The target is an XRE family transcriptional regulator from Clostridium.

Target sequence: MHIIKFKIKELIDKYMLSQRKVAIECNIRPSTLKMYVDNSIQRINKEDLQNLYNFFHKLDDRIIVSDIVEFIEE

Starting nanobody, numbered sequentially rather than by an antibody scheme: QVQLVESGGGVVQPGRSLRLSCAASGSIYILLEMGWYRQAPGKQRELVASIFVSRGVINYADSVKGRFTISRDNSKNTMYLQMNSLKPEDTAVYYCYADVIIRTPSGPLRAQDYWGQGTQVTVSS

Here is the predicted structure of the unmutated complex.
């Protein structure tokens, strides 16, 4: 069975960012960003994914979708 | 290295205006946020106003809304705080703040906060 895993915590830690700053930069409510970070989000917003990808891709143009979110075998 | 230089503080009478400036210089890869904090004697440092550069999101403390205006010169890494209708309660040391992405000496990028030395604003009769 495959499950969805967000890797946003790893990206935030890599660049020594804060959740608050990333939430503002990506136009995501802080509580919603925390759910992505904790992998507790129940509904995935398309615009959230686009904004997260665009923000981190600006820091490193080798960032791909699997750096943001992937399906992993449980 | 990144340096922040504030200017424009001083002593003024209540109801008057001041304009603070903050110039950021040095090796900045991406400027994320600039803003102003203030600290009055015996009080904790508090946010006054900030601007998030990429989206132009501006935040103000409730106590200054309608009186203070933050702006930035897009051609420069310089930020301004126009302070109108000043009150004795606005008396504080005002600190410029910037959150930036820098390239470390070892190569990786990282976020880093920088602070100015502060400029005194005194509002008194």
């Amino acid at each position: 069975m495959h499950i969805i895993k967000f890797k946003i915590k790893e990206l935030i830690d890599k660049y020594m960012l804060s959740q608050r700053k990333v939430a503002i930069e990506c136009n995501i409510r802080p509580s919603t960003l925390k759910m992505y970070v904790d992998n507790s989000i129940q509904r995935i917003n398309k615009e959230d994914l686009q904004n997260l990808y665009n923000f981190f891709h600006k820091l490193d143009d080798r960032i791909i979708v699997s750096d943001i979110v992937e399906f992993i075998e449980e | 290295q990144v340096q922040l230089v504030e200017s424009g503080g001083g002593v003024v009478q209540p109801g008057r205006s001041l304009r603070l400036s903050c110039a950021a210089s040095g090796s900045i890869y991406i400027l994320l946020e600039m803003g102003w904090y203030r600290q009055a004697p015996g009080k904790q440092r508090e946010l006054v106003a900030s601007i998030f550069v990429s989206r132009g999101v501006i935040n103000y403390a409730d106590s200054v809304k309608g009186r203070f205006t933050i702006s930035r010169d897009n051609s420069k890494n310089t930020m301004y705080l126009q302070m109108n209708s000043l009150k004795p309660e606005d008396t504080a040391v005002y600190y410029c703040y910037a959150d930036v992405i820098i390239r470390t000496p070892s190569g990786p990028l990282r976020a880093q906060d920088y602070w100015g030395q502060g400029t005194q604003v005194t509002v008194s009769s």

Every structure and binding effect described here is predicted by computation, not measured.

What does Arg55His do in the nanobody's CDR2?

Prediction: The design ranks about the same, and the starting nanobody remains the parent sequence, the best so far and the basis for the next design. Arg55 hydrogen-bonds to the target's Ile24 backbone and Asn27 and rests against Glu25, whereas histidine only grazes Ile24 and Glu25. Binder Leu32 gains contact with target Glu25, and binder Phe52 loses target Lys21. The arginine's hydrogen bonds seem to add little overall.

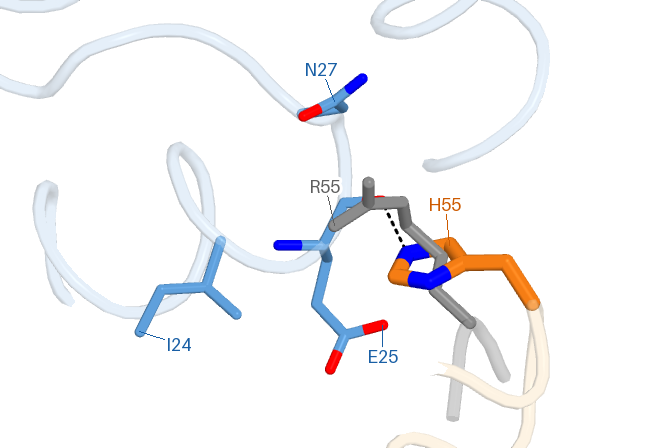
Arg55His near target Ile24, Glu25 and Asn27, with the old side chain gray, the new one orange and target residues blue. Dashes in these pictures mark polar contacts in a single prediction; the text follows the consensus of the predictions, so the two can differ.

How does Arg110Ile in CDR3 fare?

Prediction: It is superior by the score and enters the parent sequence. Both side chains lie against target Met16. A branched hydrocarbon probably suits that nonpolar neighbor better than a flexible, charged arginine does.

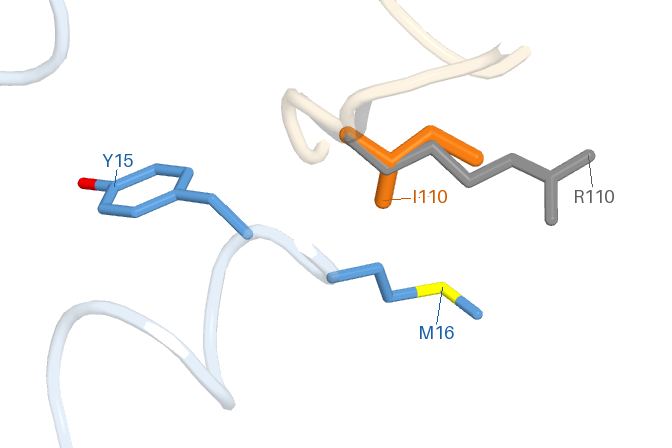
Arg110Ile beside target Tyr15 and Met16.

What happens when Tyr29Thr, Ile30Tyr and Leu109Arg are combined?

Prediction: The modelled interaction gets much weaker, and the design is dropped. In CDR1, Thr29 loses a faint contact with target Lys58 and Leu59, while Tyr30 reaches Leu59 as well as Lys58. In CDR3, Arg109 trades leucine's packing against target Tyr15 and Leu59 for a hydrogen bond to the Leu59 backbone. Losing that nonpolar contact may be costly, but the three effects cannot be separated.

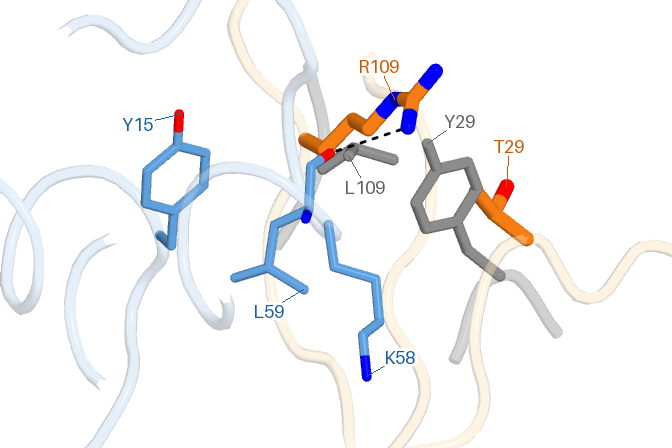
Leu109Arg and Tyr29Thr with target Tyr15, Lys58 and Leu59.

What about Tyr29Arg on its own?

Prediction: This design ranks worse, so Tyr29 stays. Arginine replaces the tyrosine's glancing contact with a hydrogen bond to the target's Leu59 backbone. Binder Ile30 also reaches Leu59, and binder Asp113 gains a salt bridge to target Lys21. These gains do not explain the decline.

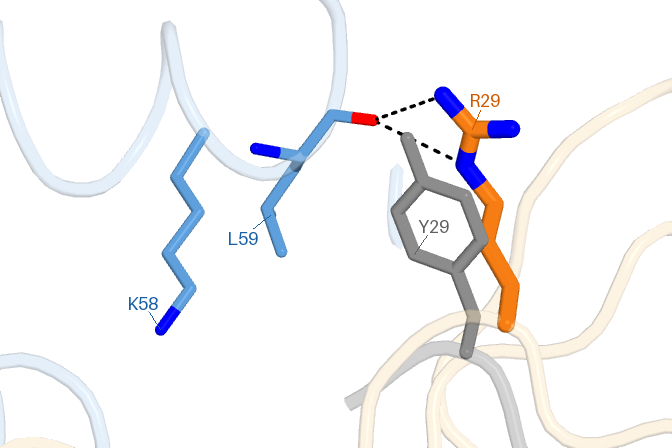
Tyr29Arg near target Lys58 and Leu59.

How do Asp99Ala, Ile102Val and Ile110Arg act together in CDR3?

Prediction: The combination is inferior by the score and is not kept. Ala99 still touches target Lys21 but cannot form aspartate's salt bridge, and binder position 102 has no lasting contact either way. Arg110 keeps target Met16 and adds a hydrogen bond to the Lys14 backbone, yet it reverses an earlier gain. That reversal and the lost charge pair are both plausible causes.

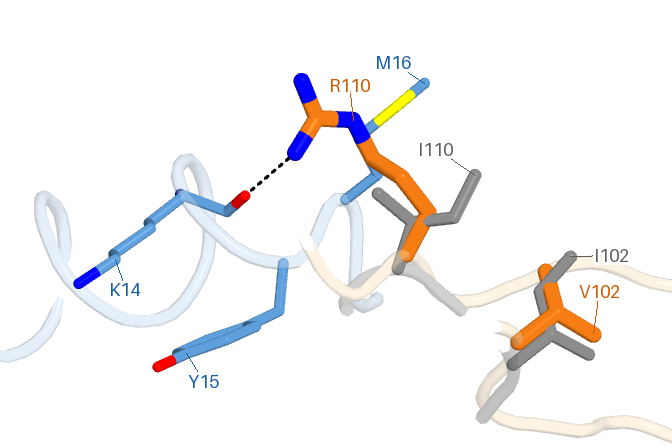
Ile110Arg and Ile102Val with target Lys14, Tyr15 and Met16.

What is the effect of Leu32Val in CDR1?

Prediction: It ranks far worse, and the parent sequence keeps leucine. Leu32 sits against target Phe55, but with valine the nanobody cannot be placed reliably on the target. Valine is shorter and branches nearer the backbone, so it may fail to reach the aromatic ring or may alter the loop's shape.

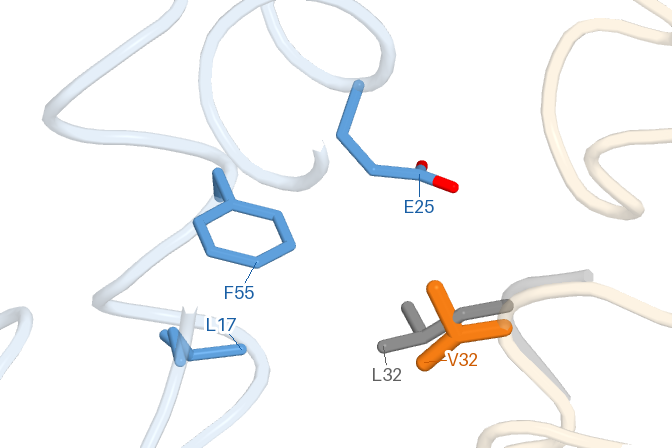
Leu32Val with target Leu17, Glu25 and Phe55.

Where does Arg55Gln leave the design?

Prediction: The ranking is essentially unchanged, and Arg55 stays. Glutamine gives up the hydrogen bonds to target Ile24 and Asn27, remains against Glu25 and bonds to its backbone. As with histidine, a full positive charge appears unnecessary here.

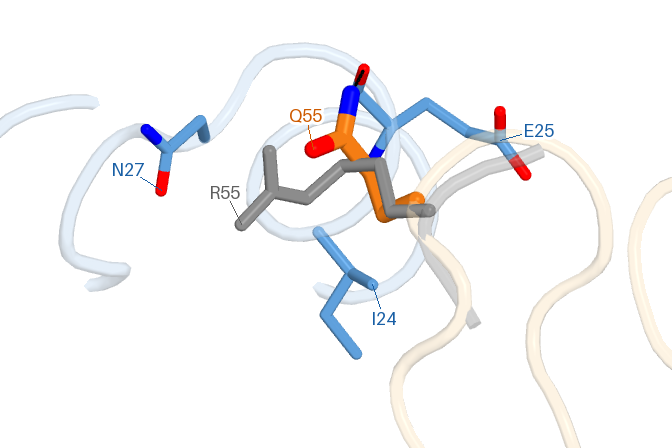
Arg55Gln beside target Ile24, Glu25 and Asn27.

What follows from Ile30Asp, Ser54Lys and Ile110Ser?

Prediction: By the score the design is far inferior, and it is discarded. In the parent sequence, Ile30 meets target Lys58, Ser54 hydrogen-bonds to target Glu25, and Ile110 covers target Met16. No dependable bound arrangement emerges afterward. The new charges look complementary to Lys58 and Glu25, but making two nonpolar contact residues polar while enlarging a small one may outweigh that.

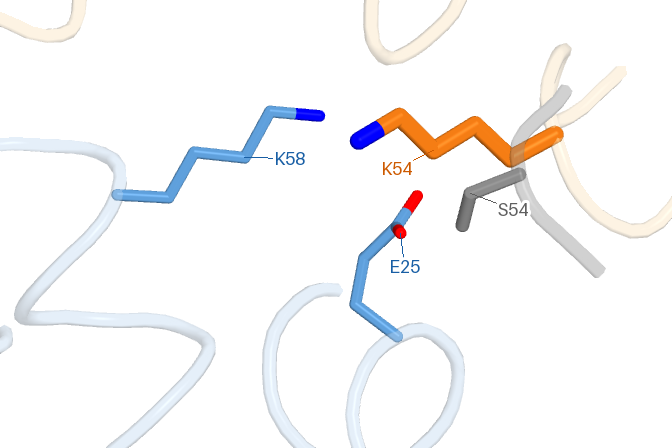
Ser54Lys with target Glu25 and Lys58.

How does Leu109Met compare with the parent sequence?

Prediction: The modelled interaction gets weaker, so leucine is retained. Both residues contact target Tyr15 and Leu59, which leaves the difference unexplained by contacts alone. Leucine's branched, less flexible side chain may fit this spot more closely.

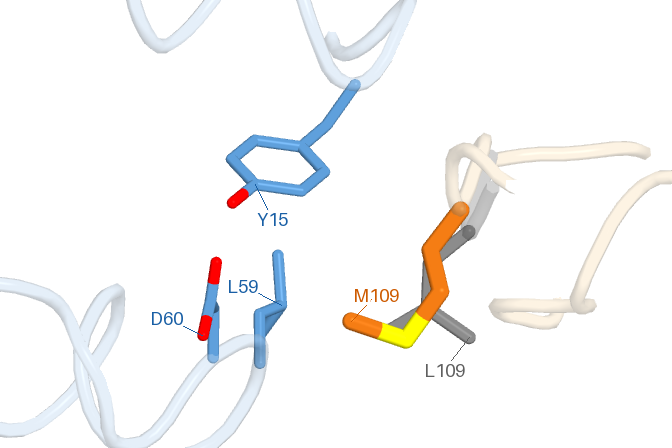
Leu109Met near target Tyr15, Leu59 and Asp60.

What comes of Tyr29Asp, Arg55Phe and Leu109Gly?

Prediction: Together they rank worse and are set aside. Asp29 has no stable target contact. Phe55 lacks arginine's hydrogen bonds but spreads over target Glu25, Cys26, Asn27 and Asn51. Gly109 only brushes target Tyr15 and leaves Leu59, while binder Ala111 loses target Leu17. Removing the leucine side chain is a likely cost, although this design does not isolate it.

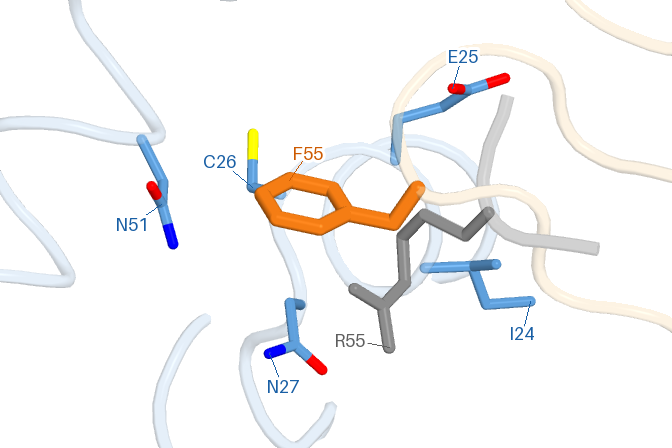
Arg55Phe with target Ile24, Glu25, Cys26, Asn27 and Asn51.

And if the substitutions are Arg55Lys, Asn59Gly and Ile101Leu?

Prediction: The modelled interaction becomes much weaker, and none is carried forward. Lys55 keeps only the packing against target Glu25, Leu101 meets target Leu59 as isoleucine does, and the binder's own position 59 has no steady contact in either form. CDR3 contacts shift: Pro108 meets target Asp60, and Leu109 leaves target Tyr15 and forms a backbone hydrogen bond with target Leu59. This rearrangement may matter, but it cannot be traced to one substitution.

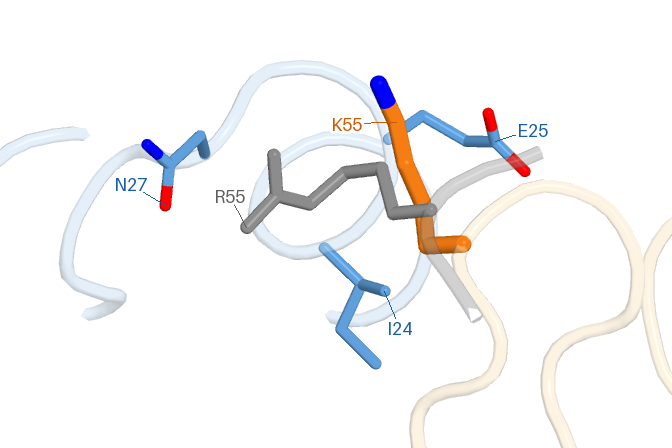
Arg55Lys near target Ile24, Glu25 and Asn27.

What does Tyr29Gln do?

Prediction: It is inferior by the score, leaving the parent sequence as it is. Glutamine loses tyrosine's light touch on target Lys58 and Leu59. Even that marginal contact may be useful, or the ring may help shape CDR1.

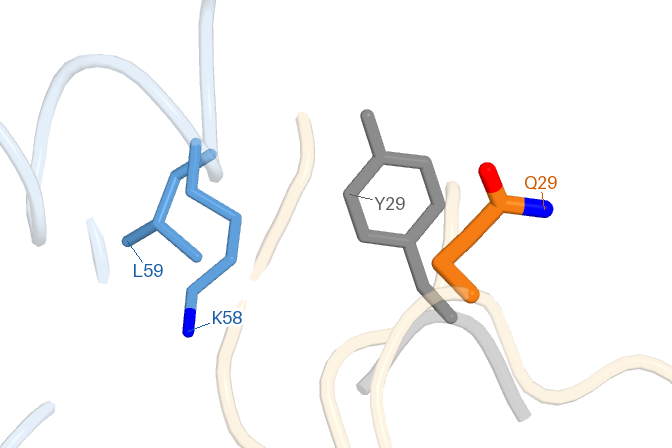
Tyr29Gln with target Lys58 and Leu59.

How does the design respond to Tyr29Phe, Ile30Leu and Leu32Glu?

Prediction: It ranks far worse and is dropped. The original residues touch target Lys58, Leu59 and Phe55, but the new complex is too uncertain to assign contacts. Leu32Glu is the chief suspect, because it puts a charge where leucine meets Phe55 and this position is already sensitive to valine. The two milder substitutions could also contribute.

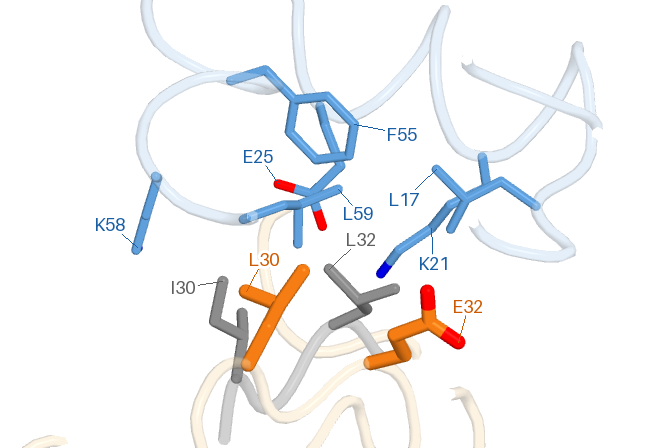
Leu32Glu and Ile30Leu with target residues including Phe55, Lys58 and Leu59.

What is the result of Tyr29Thr, Asp99Glu and Ala111Ser?

Prediction: The modelled interaction gets weaker, and the parent sequence stands. Glu99 preserves the salt bridge to target Lys21. Ser111 preserves both the backbone hydrogen bond to target Tyr15 and the contact with Leu17. Only the faint contacts of binder Tyr29 disappear, though a longer acid or a hydroxyl beside nonpolar Leu17 could also fit less well.

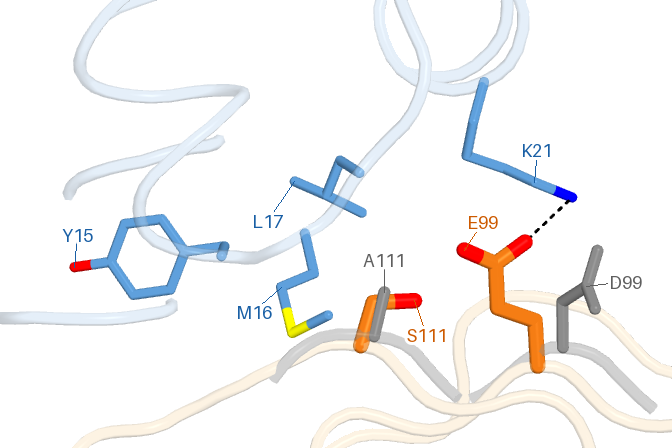
Ala111Ser and Asp99Glu with target Tyr15, Met16, Leu17 and Lys21.

What happens with Ile30Met?

Prediction: The design ranks better and becomes the parent sequence. Methionine keeps isoleucine's contact with target Lys58 and extends to Leu59. Its longer nonpolar chain plausibly lies along the lysine's hydrocarbon stem while reaching the leucine.

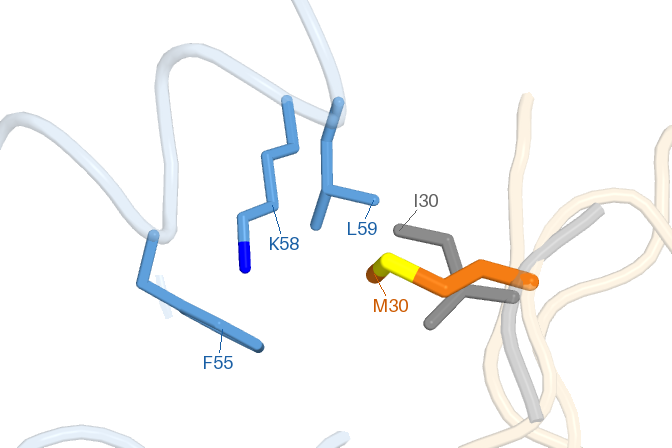
Ile30Met near target Phe55, Lys58 and Leu59.

How do Tyr29Arg, Phe52Trp and Ser54Asn fare as a set?

Prediction: The modelled interaction gets stronger, and all three join the parent sequence. With Met30 beside it, Tyr29 hydrogen-bonds to the target's Lys58 backbone and leans on Leu59, whereas Arg29 bonds to both backbones. The larger ring of Trp52 adds target Glu25 to phenylalanine's contacts with Lys21 and Ile24. Asn54, whose amide can both donate and accept hydrogen bonds, keeps serine's bond to target Glu25 and adds one to Lys58.

Elsewhere, binder Met30 gains target Phe55, binder Leu109 gains target Asp60, and binder Glu33 loses its salt bridge to target Lys21. No single substitution can take the credit. Since Tyr29Arg alone ranks worse in an earlier parent sequence, it may depend on its new neighbors or be a cost that they offset.

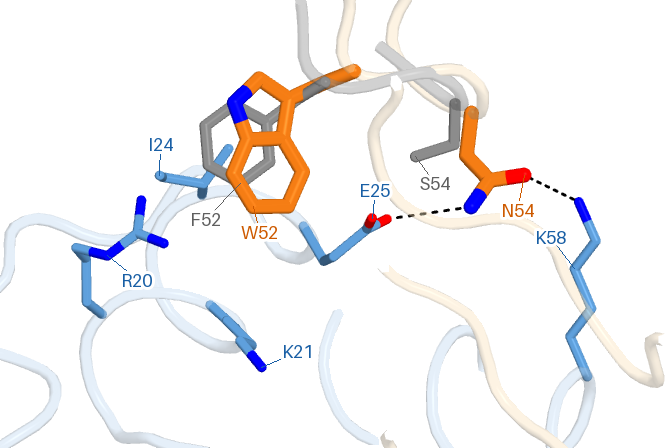
Phe52Trp and Ser54Asn with target Arg20, Lys21, Ile24, Glu25 and Lys58.

What is the effect of Met30Lys?

Prediction: This design is far inferior by the score, so Met30 remains. Methionine nestles against target Phe55, Lys58 and Leu59, while the lysine version finds no reliable placement. The side chains are similar in length, which suggests that the trouble is a positive charge in a largely nonpolar site next to Lys58.

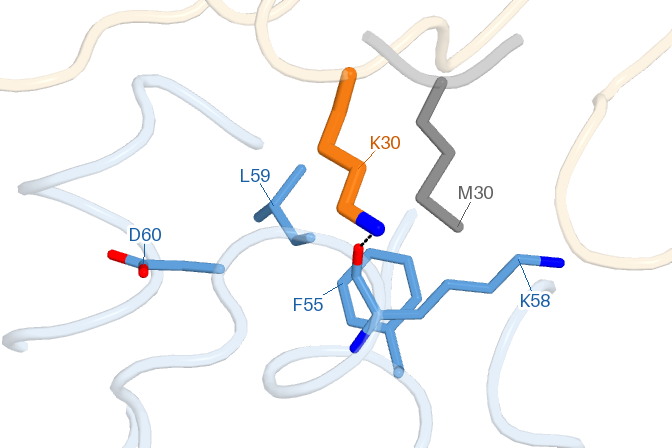
Met30Lys with target Phe55, Lys58, Leu59 and Asp60.

What does Val100Ala do in CDR3?

Prediction: It ranks level with the parent sequence and is not adopted. Neither residue makes sustained contact with the target, which fits the lack of change.

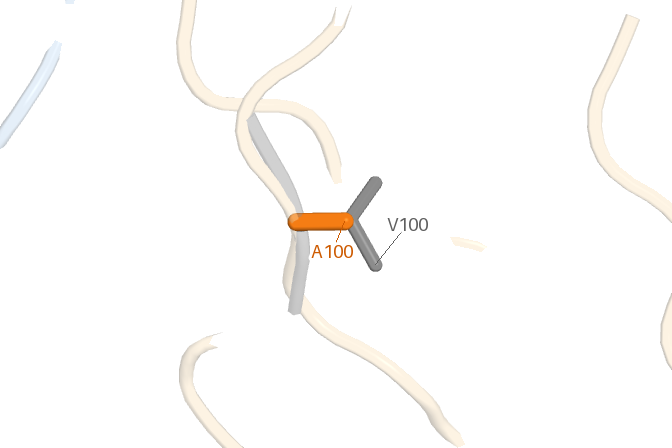
Val100Ala, with no target residue close enough to draw.

How does Ile102Val fare by itself?

Prediction: The modelled interaction is about as strong as before, and Ile102 stays. Neither side chain steadily engages the target. This suggests that the earlier decline alongside Asp99Ala and Ile110Arg owes more to those substitutions, although the parent sequence differs.

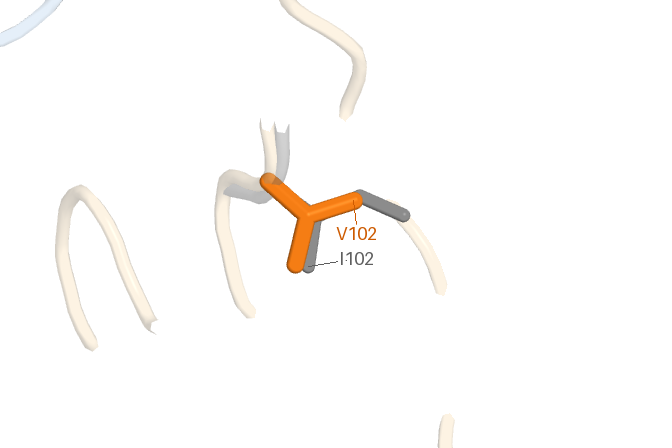
Ile102Val, with no target residue near enough to show.

Which design is best overall?

Prediction: The nanobody carrying Tyr29Arg, Ile30Met, Phe52Trp, Ser54Asn and Arg110Ile ranks far better than the start, with moderate confidence in its modelled interface.

Final sequence: QVQLVESGGGVVQPGRSLRLSCAASGSIRMLLEMGWYRQAPGKQRELVASIWVNRGVINYADSVKGRFTISRDNSKNTMYLQMNSLKPEDTAVYYCYADVIIRTPSGPLIAQDYWGQGTQVTVSS

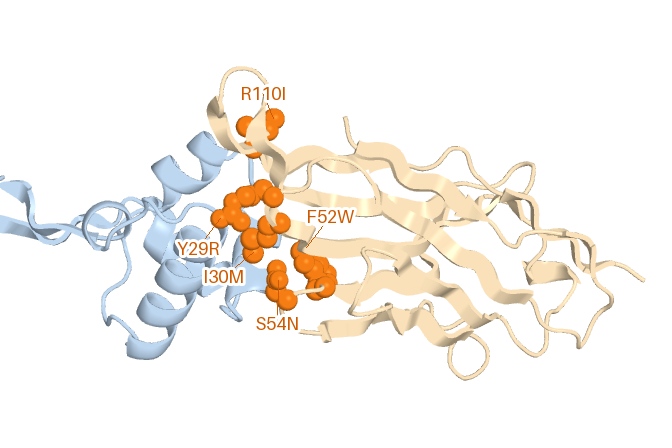
The whole final complex, with the target pale blue, the binder pale orange and side chains that differ from the start as orange spheres.

What does this target want from a binder?

The predictions favor well-fitted nonpolar side chains over the target's Tyr15, Met16, Leu17, Phe55 and Leu59. CDR1 supplies a long, uncharged Met30 and a Leu32 that even valine cannot replace. CDR3 supplies Ile101, Leu109, Ile110 and the small Ala111, whose backbone pairs with that of target Tyr15.

Around this patch, the favored design offers the acidic Asp99 and Asp113 to target Lys21. Three more binder residues are supported only as a set: a broad aromatic Trp52 over target Lys21, Ile24 and Glu25, an Asn54 bridging target Glu25 and Lys58, and an Arg29 bonding to the target backbone at Lys58 and Leu59. Binder position 55 tolerates histidine or glutamine, and positions 100 and 102 tolerate modest trimming.

The predictions argue against lysine at binder position 30, shortening Leu32, replacing Leu109 and returning to arginine at 110. Less directly, from combined substitutions, they also disfavor acids at 30 or 32 and removing the charge at 99. An added hydrogen bond or salt bridge does not by itself mean stronger predicted binding.